# Mutating a nanobody against a bacterial nucleotidyltransferase domain protein

Target sequence: MGLKTFDISLWEKAIEDEYKKREKERLEILQKSVKTLKTYFKGKGVRRVFLAGSILEEGRFYPFSDIDVVVDGPIEGYFKTLSELEELLERSVDLIELEKCKFKDCIEKKGLKII

Starting nanobody sequence: QLQLQESGPGLVKPSETLSLTCTVSGGSVTEIYEYWSWIRQPPGKGLEWIGHILLFGLTKYNPSLENRVTISVDTSKNQFSLKLSSVTAADTAVYYCARSSVFTRNPLGFDYRGQGTLVTVSS

Modelled complex:
Amino acid sequence: MGLKTFDISLWEKAIEDEYKKREKERLEILQKSVKTLKTYFKGKGVRRVFLAGSILEEGRFYPFSDIDVVVDGPIEGYFKTLSELEELLERSVDLIELEKCKFKDCIEKKGLKII
Amino acid sequence: QLQLQESGPGLVKPSETLSLTCTVSGGSVTEIYEYWSWIRQPPGKGLEWIGHILLFGLTKYNPSLENRVTISVDTSKNQFSLKLSSVTAADTAVYYCARSSVFTRNPLGFDYRGQGTLVTVSS
Repeated sequence: MGLKTFDISLWEKAIEDEYKKREKERLEILQKSVKTLKTYFKGKGVRRVFLAGSILEEGRFYPFSDIDVVVDGPIEGYFKTLSELEELLERSVDLIELEKCKFKDCIEKKGLKII
Repeated sequence: QLQLQESGPGLVKPSETLSLTCTVSGGSVTEIYEYWSWIRQPPGKGLEWIGHILLFGLTKYNPSLENRVTISVDTSKNQFSLKLSSVTAADTAVYYCARSSVFTRNPLGFDYRGQGTLVTVSS
């Protein structure tokens, strides 16, 4: 045998607990991201701000996942903005300008509009 | 104590849009760990999940209905709503609003449900 047929029920519980932990974290980071981005971009002359990607998708957001932020409008100092967002969110950010995005329609249909 | 109450017209004509509202009291539609769901039960049949809405307007719909369904939330009124377009007699059912945990992966695994409201599609 070995571990009496390798106790499948304990393995399945561990996988389920890890899933719940990741989902809890995804939703907490999503909530923090919405609040932070709304405050950060207020009064900066952008037209719209979206969250996109795996943060919006059940089961697809991992500790290594970036927060995908899409901005419609001028970004004053791209790398400064990116650095400030990563500091505020304490996590890697993929900062995307909507006008340069090949998936503009997808972002507008499936993204979470913040501003 | 969390309470859910469906409201809306009980009679809708074919080809028109069925529109229902769920008023939530004793809780908030902005809670980050909860799905706010619509389900229905046609006469003599089992429960059918229509869809749900989550935090800030994230939605998911039953693939068989998704082209006709819109679920939305009004945070100022603590309500969420269902619109089902182009209805036919097949859409006659008792409609329920419900809450479920995001940690439950069963679309019908809700922990609170309204009393339900019968919507009849008829000329």

The target was a bacterial polymerase beta nucleotidyltransferase domain-containing protein, and the site lay mainly along its helical stretch from Glu16 to Val34. The nanobody's CDR1 (Ile32, Tyr33) sat over target Leu27 and Glu28. CDR2 (Leu55, Phe56, Leu58) met the largely nonpolar patch around target Leu30, Val34 and Leu56, while CDR3 (Val102, Phe103, Arg105) reached from target Leu27 back to Glu16.

All structures and binding effects described here were computed, not measured. Numbering is sequential along each chain, with no antibody scheme. Every mutation was made in the nanobody and compared with the parent sequence, the best design up to that round.

## CDR1 and CDR2 around target Leu27

Round 1 set Ile32Leu against the starting sequence, and the two were predicted to bind about equally. Leucine lay against target Leu27, Glu28 and Gln31 just as isoleucine had, suggesting that this surface accepted either branching pattern in a side chain of that size. The parent sequence stayed unchanged.

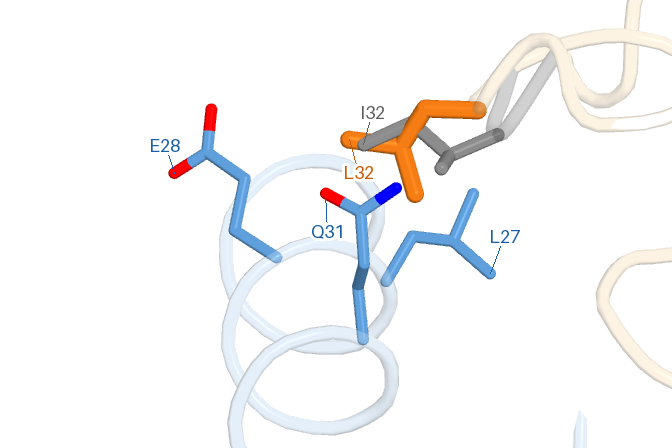
Ile32Leu, with the old side chain in gray, the new one in orange, and target Leu27, Glu28 and Gln31 in blue. In every panel, a dashed line is a polar contact in that particular model; the discussion ignores those that don't recur across predictions.

For Leu54Asn in round 2, the predicted binding verdict was strongly favorable. Both side chains only grazed target Leu27, so direct contact did not explain it. Elsewhere, binder Tyr35 settled against target Glu58, binder His52 hydrogen-bonded to that same glutamate, and binder Phe56 reached target Leu30. Binder Ile32, Leu55 and Phe103 lost contact with target Glu28, Leu30 and Glu23, respectively. The polar asparagine may have altered how CDR2 sat, letting its neighbors engage the Glu58 loop. Leu54Asn was carried forward.

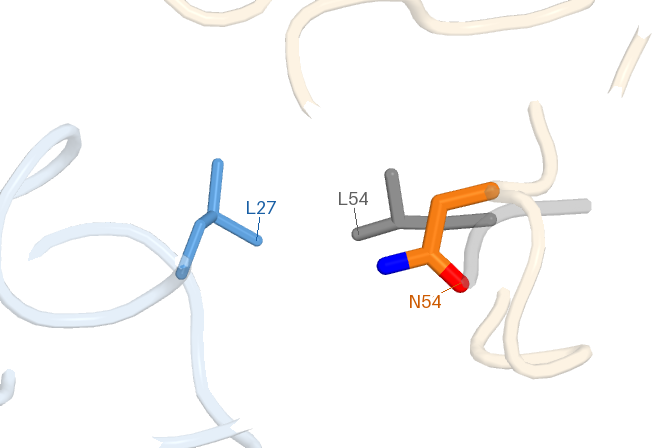
Leu54Asn beside target Leu27.

## Across the helix and the Glu58 loop

Round 3 scored Phe56Val with Phe103Gly, and the computed verdict was severely detrimental. Binder Phe56 had covered target Leu30, Gln31, Val34 and Leu112, and binder Phe103 had rested on target Lys20 and Lys24. The variant could not be placed reliably on the target. Lost nonpolar surface was a likely cause, though neither mutation could be singled out.

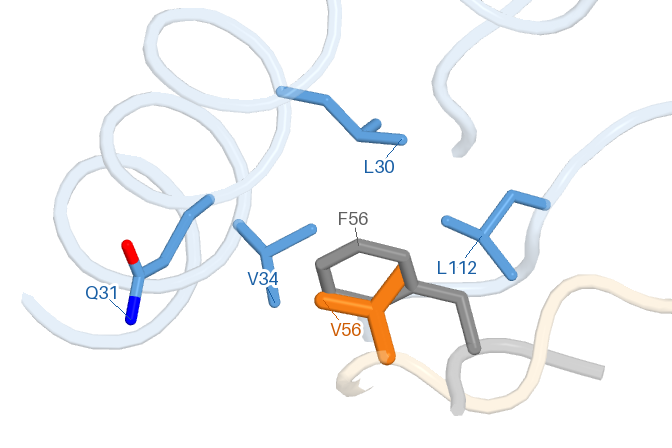
Phe56Val with target Leu30, Gln31, Val34 and Leu112.

In the Leu58Tyr variant of round 4, the modelled interaction was greatly weakened. The binder's leucine had touched target Leu56, whereas the tyrosine variant had no dependable binding geometry. A longer, rigid side chain with a polar tip may have fitted this aliphatic contact poorly.

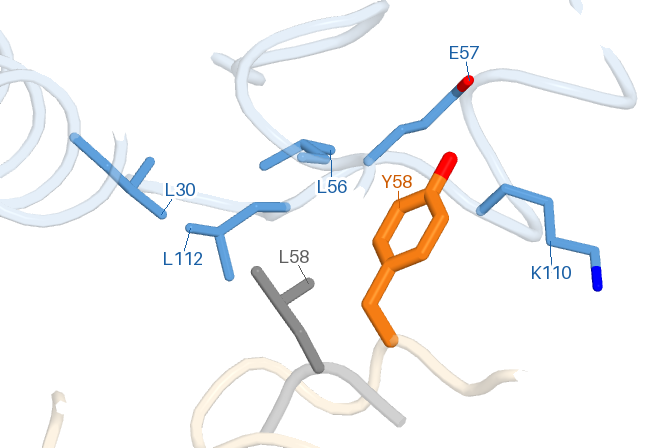
Leu58Tyr near target Leu30, Leu56 and Leu112.

Variant Tyr33Glu, in round 5, behaved in the prediction as a badly compromised binder. The tyrosine had leaned on target Lys24 and hydrogen-bonded to target Glu28. With glutamate, no convincing complex emerged, plausibly because the ring was gone and a negative charge would have faced the target's own carboxylate.

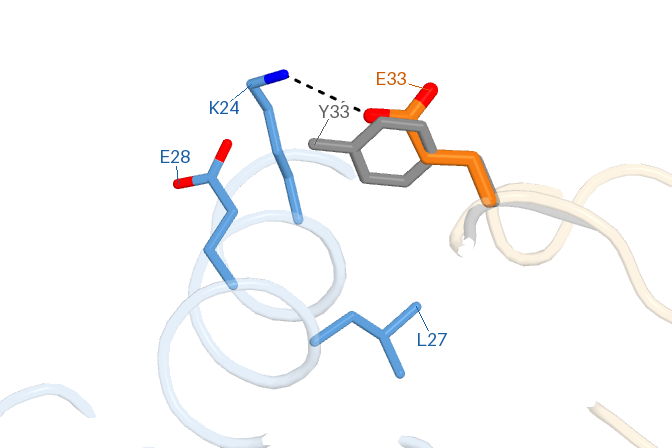
Tyr33Glu with target Lys24, Leu27 and Glu28.

With Ile32Asn and Phe103Asp in round 6, the complex was expected to form far less readily. Binder Ile32 had contacted target Leu27 and Gln31, and binder Phe103 the two target lysines, but the variant's placement was uncertain. Aspartate might seem a natural partner for lysine, yet lysine's long hydrocarbon stem also suits a ring. Either polar replacement could have spoiled the packing.

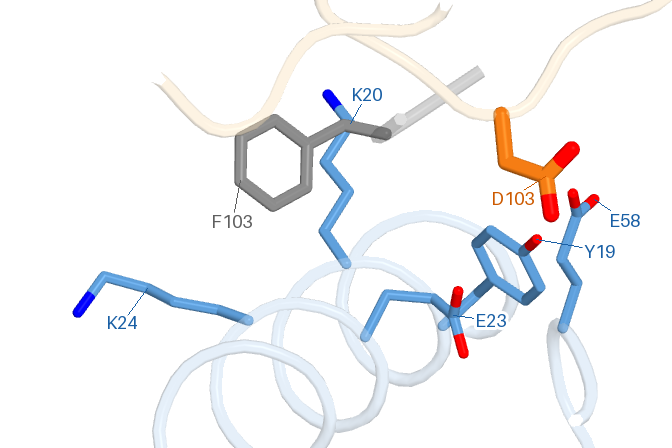
Phe103Asp, overlaid on the parent's pose, near target Lys20, Glu23 and Lys24.

Round 7 compared Tyr35Pro with the parent sequence: the variant was predicted to bind much more weakly. The tyrosine had both pressed against target Glu58 and hydrogen-bonded to it, and the proline variant gave no trustworthy pose. Proline cannot donate that bond and may also have distorted the backbone at the end of CDR1.

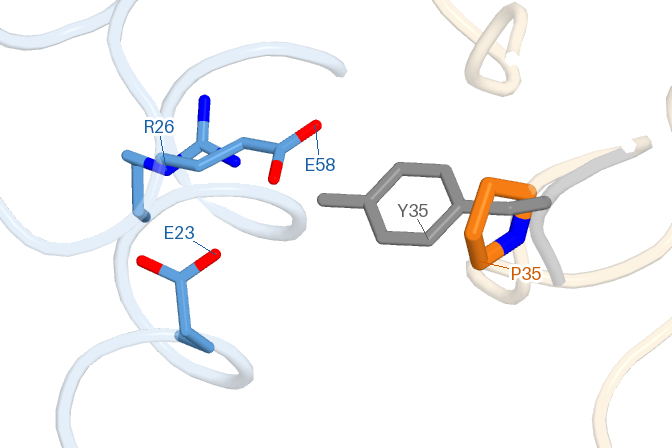
Tyr35Pro, overlaid on the parent's pose, with target Glu23, Arg26 and Glu58.

For Glu34Tyr plus Arg105Phe in round 8, the computed binding verdict was unfavorable. Binder position 34 made no lasting target contact with either side chain. At binder position 105, arginine had touched target Tyr19, while phenylalanine spread over target Ile15, Glu16 and Tyr19. The wider contact may not have made up for losing a positive charge near Glu16, although this round could not separate the mutations.

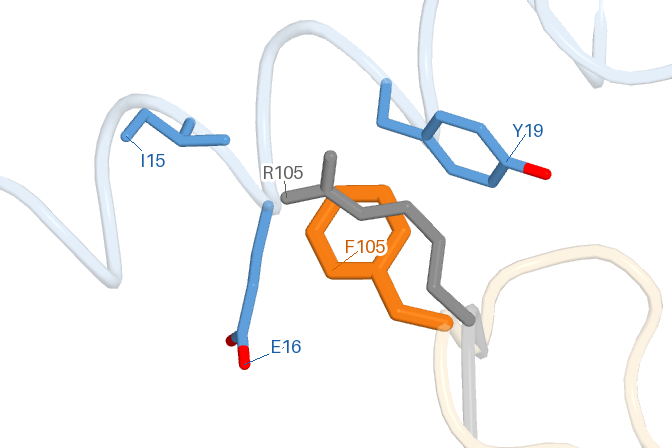
Arg105Phe with target Ile15, Glu16 and Tyr19.

## The helix face around target Glu28

Round 9 paired Tyr33Trp with Phe103Gly, and the prediction came back heavily detrimental. Binder Tyr33 had engaged target Lys24 and Glu28, and binder Phe103 target Lys20 and Lys24; the new contacts could not be established. Tryptophan may have been too bulky, or glycine may have left CDR3 loose and without its ring. Phe103Gly had also featured in round 3, but was never tested alone.

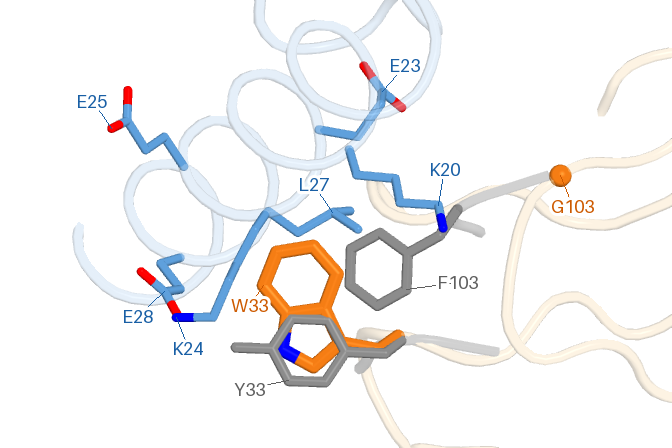
Tyr33Trp and Phe103Gly, overlaid on the parent's pose, near target Lys20, Lys24, Leu27 and Glu28.

In round 10's Ile32Ala variant, the predicted interaction was sharply weakened. Isoleucine had spanned target Leu27 and Gln31, and trimming it to a methyl group left no well-defined complex. Since alanine is also nonpolar, this single mutation suggested that the position needed bulk.

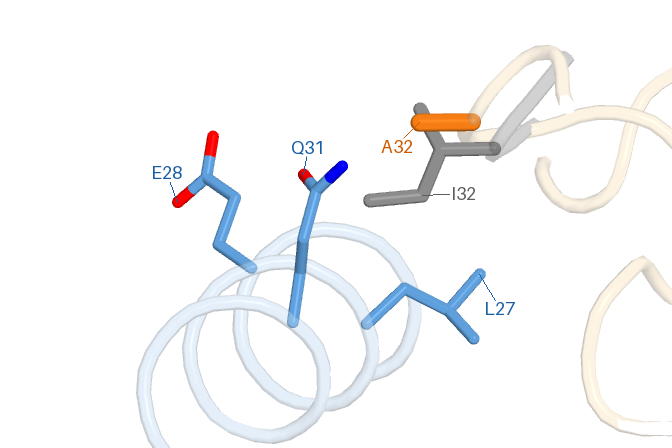
Ile32Ala with target Leu27, Glu28 and Gln31.

The round 11 variant, Ile32Val with Arg105Tyr, was modelled as a much poorer binder. Its pose was too doubtful to show what became of the isoleucine's contacts with target Leu27 and Gln31, or the arginine's with target Tyr19. Valine's shorter reach, the lost charge or both could have been responsible.

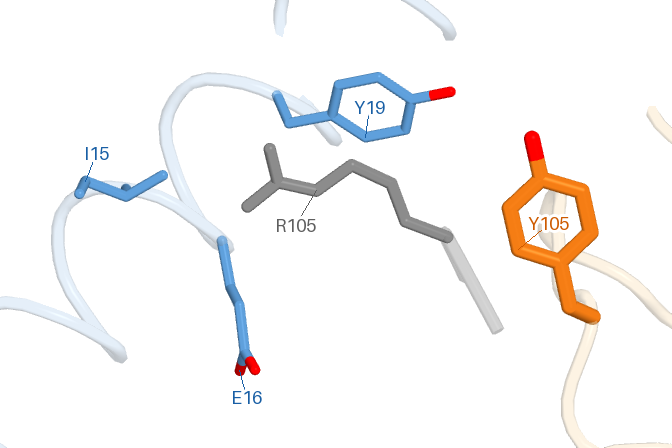
Arg105Tyr, overlaid on the parent's pose, with target Ile15, Glu16 and Tyr19.

After Ile32Phe and Lys60Arg in round 12, the complex was predicted to form less readily. Phenylalanine kept the contacts with target Leu27 and Gln31 and added Glu28. In CDR2, arginine retained the lysine's packing and salt bridge with target Glu58. These contacts did not explain the decline, though either larger side chain may have fitted less comfortably.

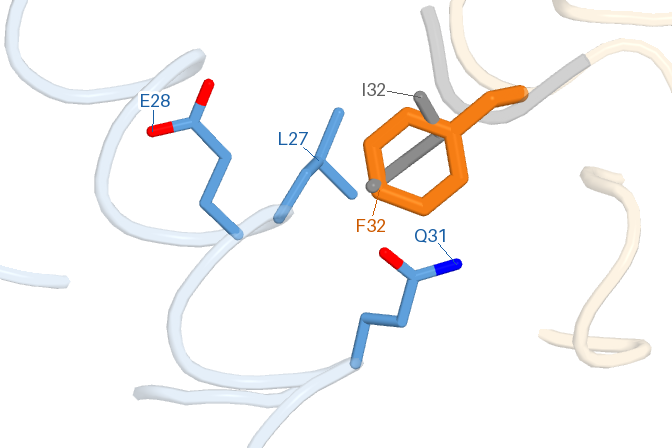
Ile32Phe with target Leu27, Glu28 and Gln31.

Round 13 put Thr30Asp with Ile32Leu against the parent sequence: the variant was predicted to bind tighter. Binder position 30 had no persistent target contact before or after. Leucine held target Leu27 and Gln31 and added Glu28, but so had phenylalanine in round 12, so that contact alone was an insufficient explanation. Ile32Leu had been neutral before Leu54Asn was present, and the gain could have come from aspartate, from leucine in its new setting, or from both. The two mutations joined Leu54Asn in the parent sequence.

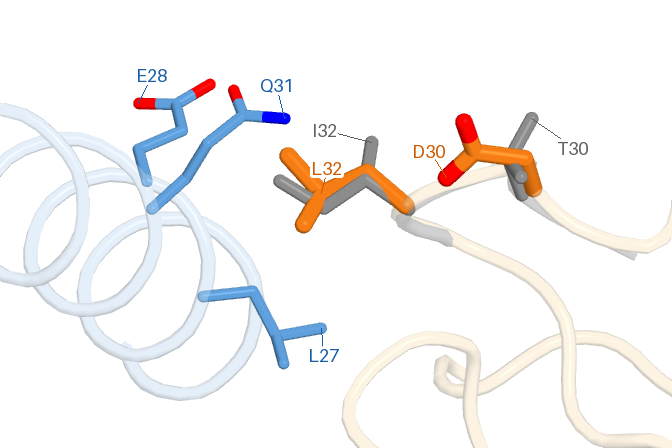
Thr30Asp and Ile32Leu with target Leu27, Glu28 and Gln31.

For Leu32Ser plus Tyr35Arg in round 14, the modelled verdict was strongly unfavorable. Binder Leu32 had covered target Leu27, Glu28 and Gln31, and binder Tyr35 had hydrogen-bonded to target Glu58. Although arginine could in principle pair with that glutamate, no credible arrangement was found. Small, polar serine echoed the loss of bulk in round 10, but removing the tyrosine could also have mattered.

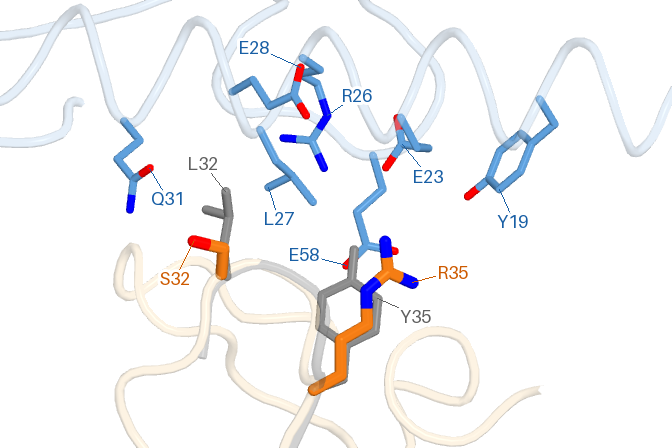
Leu32Ser and Tyr35Arg, overlaid on the parent's pose, near target Arg26, Leu27, Gln31 and Glu58.

Round 15 scored Tyr33Phe, and the predicted effect was inconsequential. The hydrogen bond to target Glu28 disappeared, but the ring still lay on target Lys24 and Glu28 and now touched Leu27. Taken with Tyr33Glu, this suggested that the ring mattered more than its hydroxyl. The parent sequence kept tyrosine.

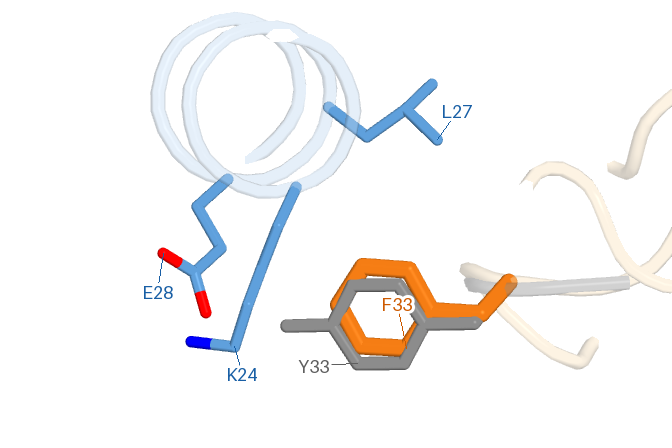
Tyr33Phe with target Lys24, Leu27 and Glu28.

In the Glu34Tyr variant of round 16, the computed interaction was preserved. Neither side chain steadily engaged the target, and the mutation was not kept. This pointed to Arg105Phe as the likelier liability in round 8, although the parent sequence had changed in between.

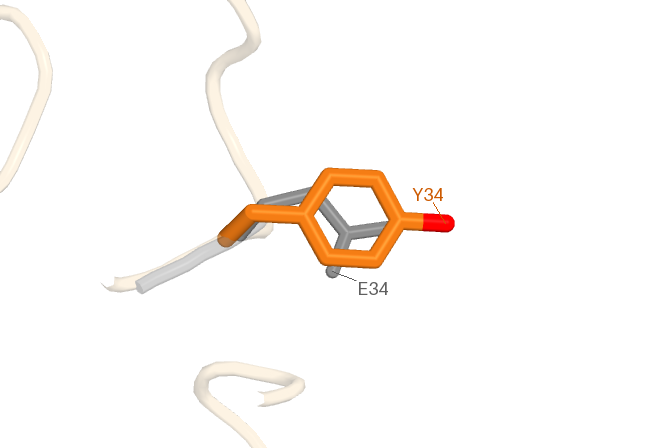
Glu34Tyr, with no target residue near enough to be drawn.

## CDR2 and CDR3 at the two ends of the site

Variant Phe56Pro, in round 17, was predicted to be a severely compromised binder. The ring had nestled against target Leu30, Gln31 and Val34, and the proline variant had no clear placement. Proline offers much less surface and may also have bent CDR2 out of shape.

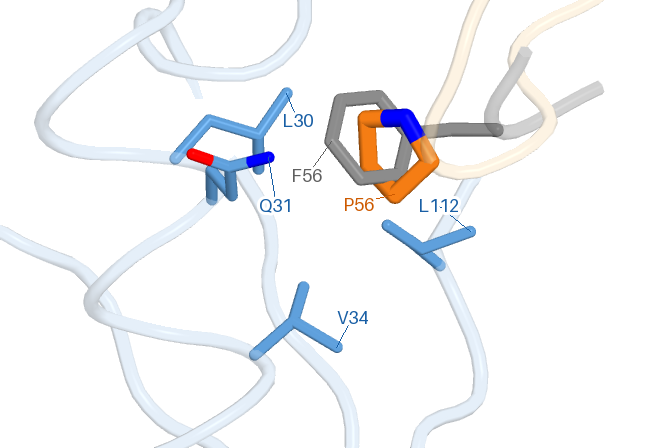
Phe56Pro with target Leu30, Gln31, Val34 and Leu112.

With Phe103Gln and Arg105Ile in round 18, the complex was expected to form less readily. Glutamine stayed against target Lys20 and gained a backbone hydrogen bond there, but lost target Lys24. Isoleucine touched target Glu16 and Tyr19, without the arginine's salt bridge to Glu16. Elsewhere, binder Tyr35 switched its hydrogen bond from target Glu58 to Arg26, while binder His52 and Val102 gained packing with target Glu58 and Glu23, respectively. The new contacts apparently did not repay the losses, and the share of each mutation remained unknown.

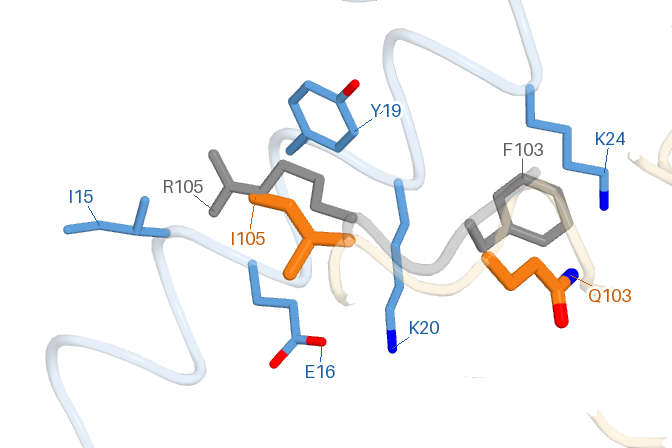
Phe103Gln and Arg105Ile with target Glu16, Tyr19, Lys20 and Lys24.

Round 19 compared Phe56Arg with the parent sequence, and predicted binding was far weaker. Where phenylalanine had met target Leu30, Gln31 and Val34, no contacts could be assigned with confidence to arginine. Burying a charge on this mostly nonpolar patch was probably costly, while loss of the ring was common to all the replacements tried here.

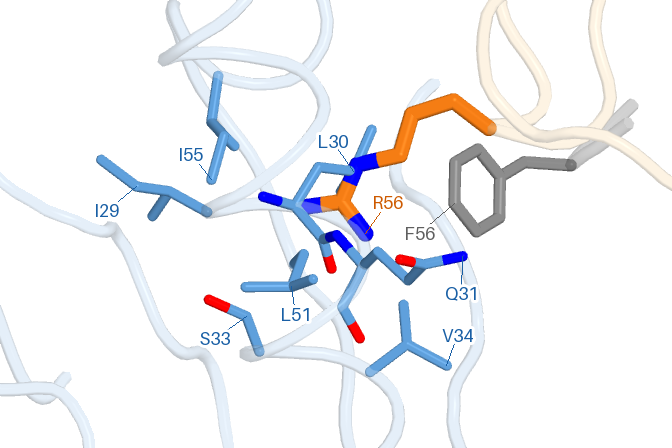
Phe56Arg, overlaid on the parent's pose, near target Leu30, Gln31 and Val34.

## The interface as a whole

The best design came from round 13 and carried Thr30Asp, Ile32Leu and Leu54Asn. It was predicted to bind far better than the starting nanobody, with a confidently modelled interface.

Final nanobody sequence: QLQLQESGPGLVKPSETLSLTCTVSGGSVDELYEYWSWIRQPPGKGLEWIGHINLFGLTKYNPSLENRVTISVDTSKNQFSLKLSSVTAADTAVYYCARSSVFTRNPLGFDYRGQGTLVTVSS

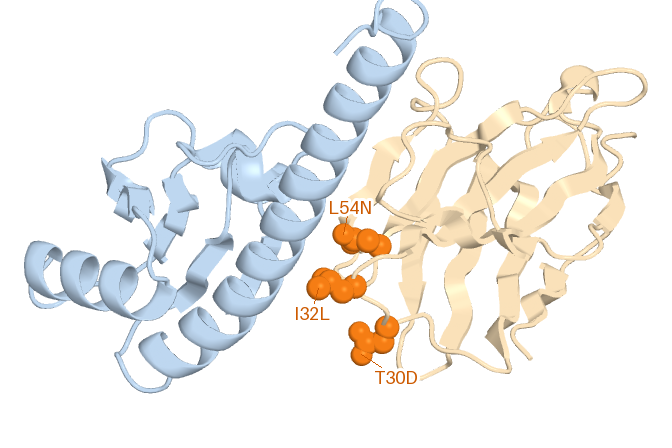
The whole final complex, with the target in pale blue, the binder in pale orange and the mutated side chains as orange spheres.

Along the target helix, the predictions favored substantial nonpolar side chains. Binder position 32 suited leucine or isoleucine over target Leu27 and Gln31, and binder position 33 suited tyrosine or phenylalanine against target Lys24 and Glu28. In CDR2, they favored Phe56 on target Leu30 and Val34, and Leu58 on target Leu56.

The favored polar arrangement gathered binder Tyr35, His52 and Lys60 around target Glu58, with asparagine preferred to leucine at binder position 54 despite its minimal contact. On the evidence of paired mutations only, the predictions also favored binder Asp30 alongside Leu32, binder Phe103 across target Lys20 and Lys24, and binder Arg105 beside target Glu16 and Tyr19.

In the binder, the predictions argued against shrinking position 32, placing an acid at 33, putting proline at 35 or 56, introducing arginine at 56, or enlarging 58 to tyrosine. They favored well-fitting nonpolar side chains with polar partners at the site's edges, and extra contacts alone were no assurance of better predicted binding.